The target is a bacterial ABM domain-containing protein.

Target sequence: MIGAVTVSRFEIPVGKDREYEEMLRSFGDEVADDKGFVATSVWQDIDSPHKFMRVTAFRDFDSLFSSYDEMVASGFLEAAVEKWGIAPDVMRVEPVARHGVGVEQFRTHDVMSLSIRAMEPGYGDEWIEKMKYNFEEVSVLPGMEGWFIGRSDEVEDEIVGMVSWDTEEACRRTIPDSVHYDIRVFRRYR

Starting binder: MRRATVRDLKVTRVDGWRTARVWLDLDGEAAWYDARVLASSPDEAYVVLERGGKLVFVRLERER

Modelled complex:
């Protein structure tokens, strides 16, 4: 059971991902033995190779808070900023709805779309219902493996949608040429 | 590690970053800061801000 998710977005200079491998692996090592940790996966934006996302699943928010408190105490976050020049944007996400393959199994998929939308105050629930409707429509399409909707527990009315696909082509067929919010397509990274 | 207590600890996005706008008295000089949030929980945030060209890391705690 997944009760809390982090979506951590960060940037690594193009062509330097191997130099930063220690940092990427260190996060996994830091959290792997934490109580309530479930799974973590790293993704690279297909169109912007310097942009990365890590999705981490926990059993509950207390486990999430404890894991991040340990990262503060160990100096990991300070080192990421000072040593690596990386200031990750870590979104704390409460699961709202899901279908198919869950976020804890994302590392078995090749492609994922991510949408993050900060709604005007009071409009988050309306957007969630629209996303549910839209995601149910794509659920019958070839190559769709699962989807996830969550809300930030920290930033009011900020909504996250993730849809996993077996191929980039299948994913991109469902993305309009222009939208009013950012939708990015990621490939699984190691 | 620096610690500071703040009356209100609300995280919003400023220029795409999770940010806490806080009034902090650092070394006897009080000012408003837009501090970038690195980690948080309901009553605490670990932040980084720039002061005098240097990074300052602060653990913020919400006043009870």

Every structure and outcome here comes from a model's prediction, and none from an experiment.

We begin with R13N/R36A on the starting binder, our template, and the modelled interaction gets weaker. Binder R13 forms salt bridges with target D89 and E158, whereas asparagine manages only a hydrogen bond to E158. Alanine at 36 loses touch with target A87. Either loss could matter, so we cannot divide the blame.

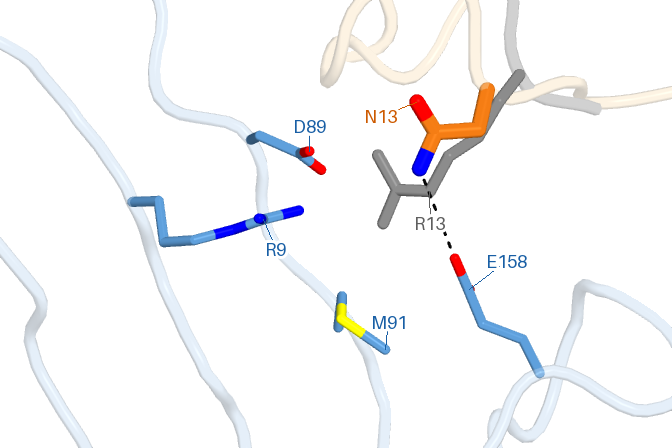
R13N beside target R9, D89 and E158, with the old side chain gray, the new one orange and target residues blue. Throughout, dashed lines are the polar contacts of just the one model drawn; some don't hold up in repeat predictions, and the text doesn't count them.

Now take R13I, which leaves predicted affinity about where it was. Isoleucine gives up both salt bridges, but it leans on target V155 and removes a positive charge from beside target R9. Binder R18 also picks up a salt bridge to D89. These gains may offset the losses, and the template stays.

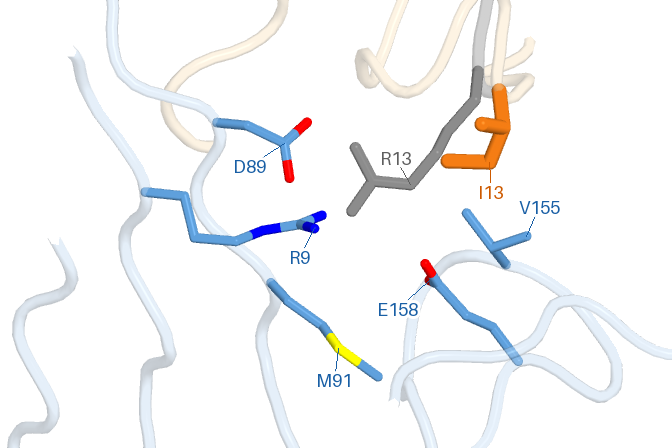
R13I with target R9, D89, V155 and E158.

With R59E, the predicted effect is neutral. The binder's arginine pairs with target D69, while glutamate finds no lasting partner. Apparently that salt bridge contributes little, and we keep the template.

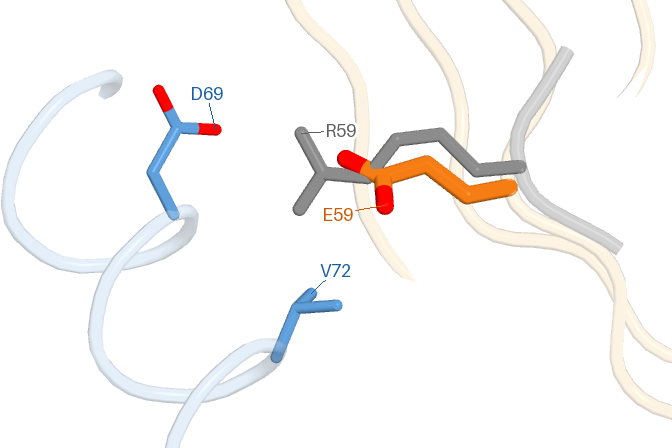
R59E near target D69 and V72.

The next design, R13K/R18K/S41P/Y46F, is expected to bind about as well as the template, which stays. The lysines preserve salt bridges to target E158 and E154, proline still touches target F65, and phenylalanine still meets target V72. Much of the chemistry survives, which probably explains the tie.

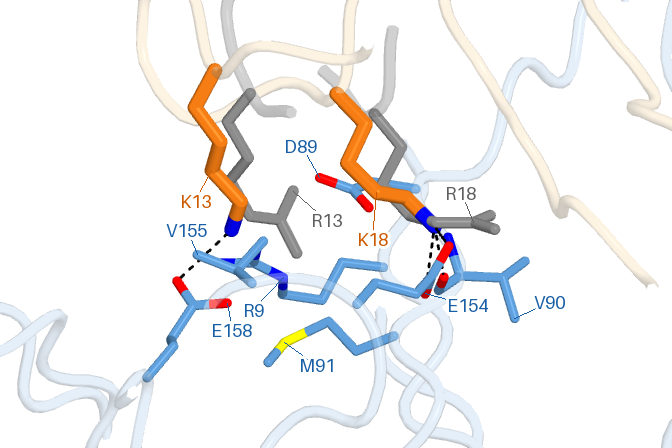
R13K and R18K among target D89, V90, E154 and E158.

D43R/Y46L is predicted to strengthen binding. Binder D43 has no regular partner, but arginine in that loop reaches target D69 for a salt bridge. On the adjoining strand, tyrosine 46 touches only target V72, while leucine fits against V72, L77 and E78. Both a complementary charge and a better fit to this helical surface could help. This design becomes the template.

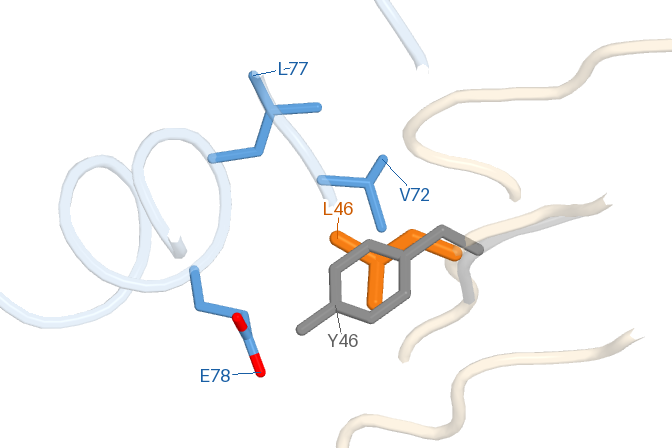
Y46L against target V72, L77 and E78.

For V11E/R13H/R18N/S41Y, predicted affinity falls sharply. The model cannot place this binder reliably, so we have only the old contacts to reason from. Both arginines that pair with target D89, E154 and E158 are gone, and position 11 brings a negative charge where valine touched E154. Poor charge matching is plausible, though tyrosine's bulk at 41 could also contribute.

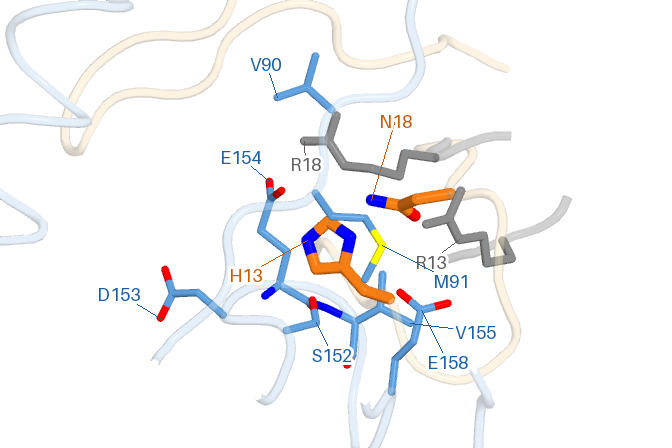
R13H and R18N laid onto the template's pose, near target V90, E154 and E158.

M1L/R13Q/L38E/R59E is expected to be a much weaker binder. Glutamine 13 trades its salt bridges for contact with target V155, and glutamate 38 sits by target A87, where leucine had rested against V81. Positions 1 and 59 lose some contact with the target's helical surface. Since earlier changes at 13 and 59 were tolerated alone, I suspect the charge at 38, in greasy surroundings, but this design does not isolate it.

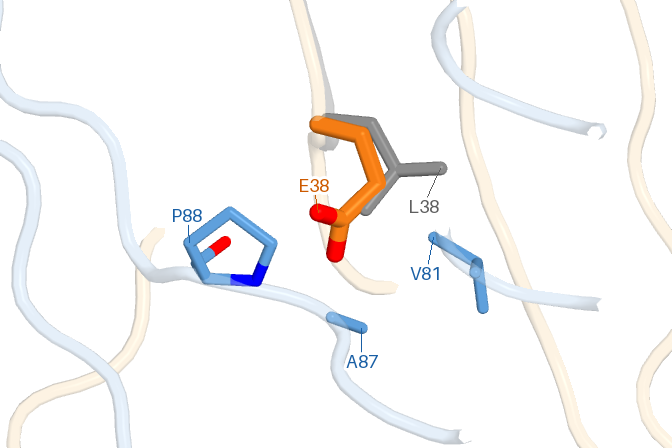
L38E with target V81, A87 and P88.

With G16S/R36Q/L38E/R43M, the modelled interaction gets far weaker, and no dependable binding arrangement emerges. In the template, binder R36 hydrogen-bonds to the backbone of target A87, L38 touches target V81, and R43 pairs with target D69. All three are replaced, along with a loop glycine. L38E appears again, but again in company.

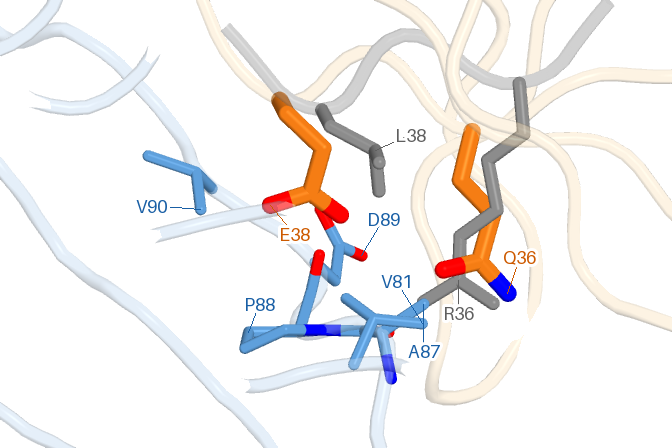
L38E and R36Q near target V81, A87 and P88.

Next comes S41V, and predicted affinity rises. Serine touches target F65 and hydrogen-bonds to D69. Valine gives up that bond but nestles against F65, Y68 and D69. Its compact, branched side chain suits a strand and probably fills this aromatic corner better. Nearby, binder L38 gains a backbone hydrogen bond with target V90, the kind that joins strands. The salt bridge from binder R43 disappears, so it seems dispensable. We carry V41 forward in the new template.

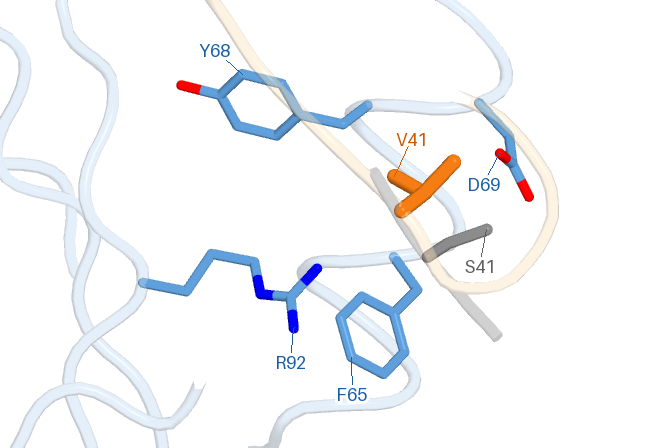
S41V beside target F65, Y68 and D69.

S40T/V41S has a strongly negative predicted effect. Threonine 40 keeps serine's hydrogen bonds to target R92 and E154. Serine 41 recovers its bond to target D69 but loses Y68. Undoing the valine probably costs something, although we cannot separate that from the change at 40.

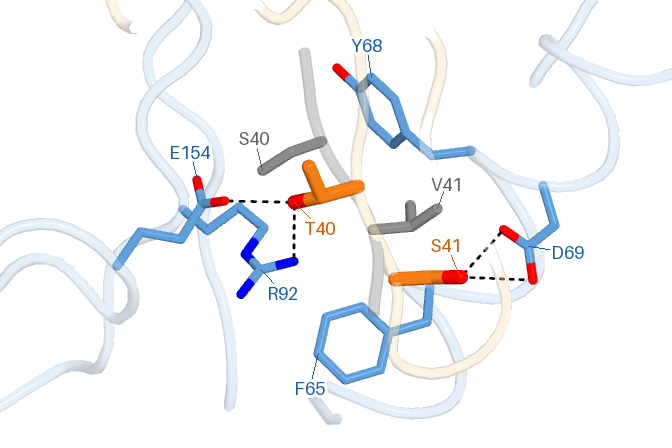
S40T and V41S with target F65, Y68, D69, R92 and E154.

V11K/G16I/L38H/V41L is predicted to weaken binding. Lysine 11 loses valine's contacts with target E154 and V155, and leucine 41 retains only Y68 of its three target neighbors. Histidine 38 and isoleucine 16 add hydrogen bonds to target P88 and R9, but the binder shifts, and its S40 loses a bond to target R92. The larger side chains may be pushing it out of place.

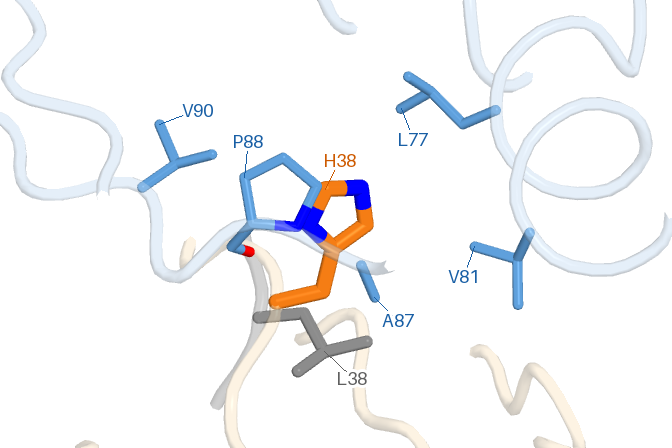
L38H near target A87, P88 and V90.

For R18W/S40T, predicted affinity drops steeply, and the model settles on no trustworthy placement. Binder R18 had bridged target D89 and E154 while hydrogen-bonding to the backbone of V90. A bulky, neutral tryptophan cannot form those salt bridges, but threonine 40 may share the responsibility.

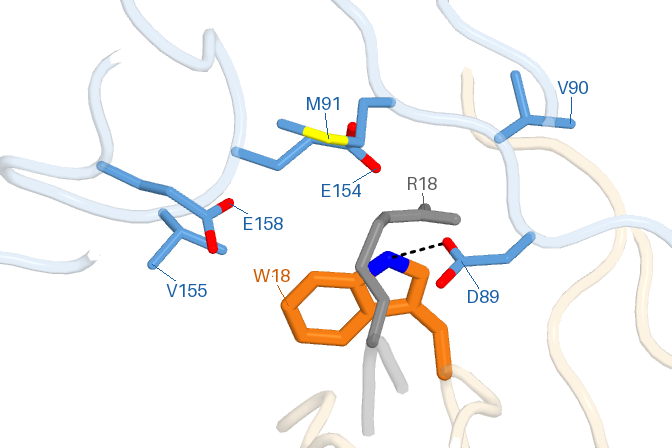
R18W among target D89, V90, E154 and E158.

E44D/F57Y makes no appreciable difference to predicted binding. Binder E44 only grazes target V72, and aspartate lies near the similarly charged target D69. Tyrosine 57 touches target V81 just as phenylalanine does. These conservative changes offer little that is new, so the template stays.

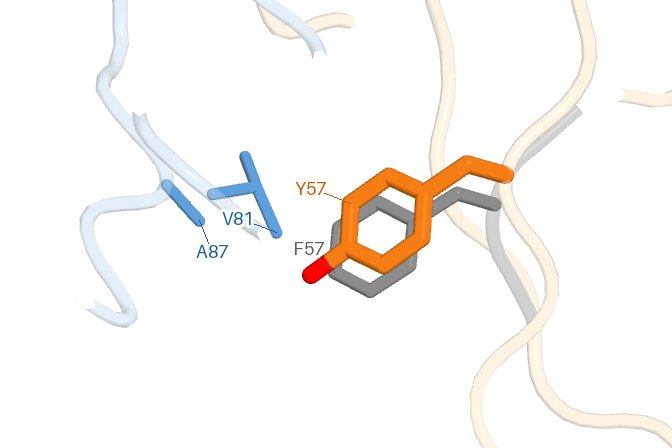
F57Y beside target V81 and A87.

Now we see S40T alone, and it is predicted to weaken binding greatly. The hydrogen bonds to target R92 and E154 remain, so the residue's own contacts do not explain this. Elsewhere, binder R18 loses its salt bridge to target D89, and binder V11 and L38 lose target V155 and P88. Perhaps the extra methyl group disturbs how this particular template sits.

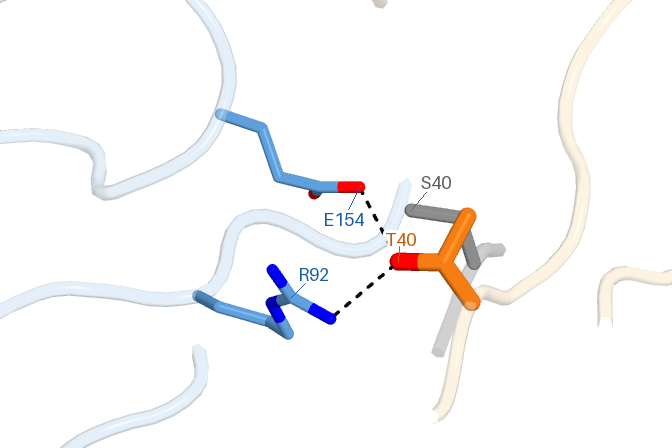
S40T with target R92 and E154.

With A39I/S40T/E44R/K54E, the modelled interaction gets stronger. Alanine 39 touches target V90, while isoleucine spans V90 and Y68. Arginine 44 replaces a negative charge, lies against target V72 and forms a salt bridge with D69. Position 54 has no persistent target contact either way. Threonine 40 keeps its hydrogen bonds and now also rests against target E154. Notice that a change which was costly alone is part of an improvement here. Its new neighbors may accommodate it or simply outweigh its cost. All four changes enter the template.

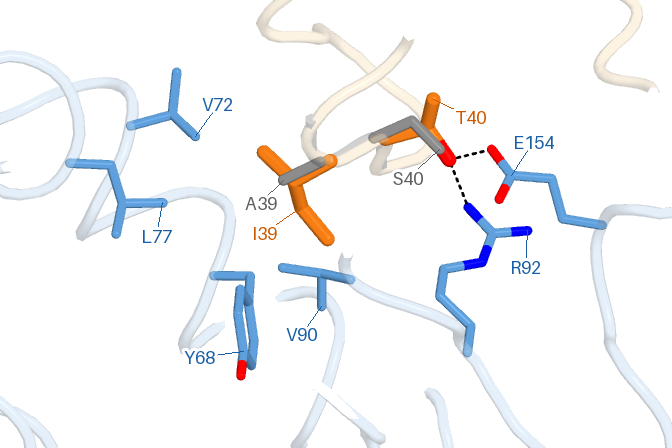
S40T and A39I with target Y68, V90, R92 and E154.

R18H/V41Y is expected to give a weaker binder. Histidine 18 hydrogen-bonds to target D89 and E158, but loses arginine's salt bridges and its bond to the backbone of target V90. Tyrosine 41 keeps target F65 and D69 but loses Y68. Either the lost charge or the poorer fit could be responsible, and the template stays.

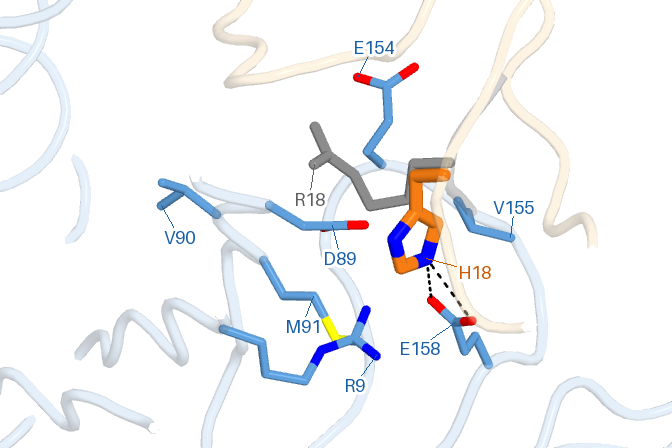
R18H among target D89, V90, E154 and E158.

That leaves the design carrying A39I/S40T/S41V/D43R/E44R/Y46L/K54E as the best overall. It is predicted to bind far more strongly than the starting binder, and the model is confident of its interface.

Final binder: MRRATVRDLKVTRVDGWRTARVWLDLDGEAAWYDARVLITVPRRALVVLERGGELVFVRLERER

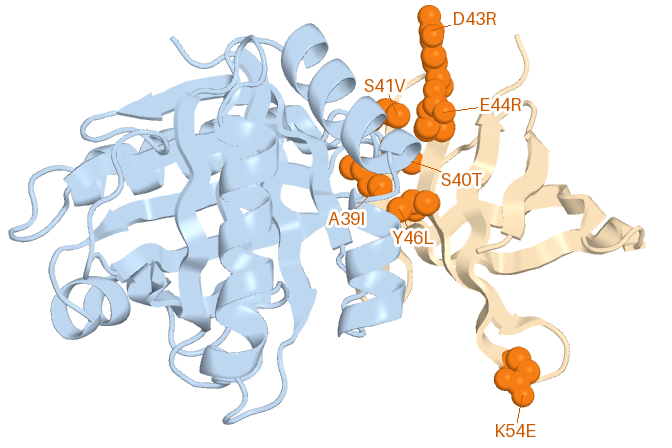
The whole final complex, with the target pale blue, the binder pale orange and side chains that differ from the start as orange spheres.

So what does this target want? The predictions favor a binder strand, positions 38 to 41, that hydrogen-bonds to target V90 and R92 and presents nonpolar side chains to the surrounding surface. That means leucine at 38 by target A87 and P88, isoleucine at 39 between Y68 and V90, and valine at 41 against F65 and Y68. Valine has the clearest support, because it helps on its own. Position 40 offers a small hydroxyl side chain to target R92 and E154, with serine the safer choice and threonine succeeding only alongside other changes.

Around that strand, the predictions favor leucine at binder position 46 and an aromatic ring at 57, covering target V72, L77 and V81. They also favor positive charge facing the target's acids, at binder 18 for D89 and E154 and at binder 44 for D69, though the evidence comes from combined changes. Binder positions 13 and 59 are more forgiving.

The things to avoid, again judging from combinations, are glutamate at 38, a charge at 11, loss of the positive charge at 18, and leucine or tyrosine at 41. Threonine at 40 without supporting changes carries a large predicted cost, even with its hydrogen bonds intact.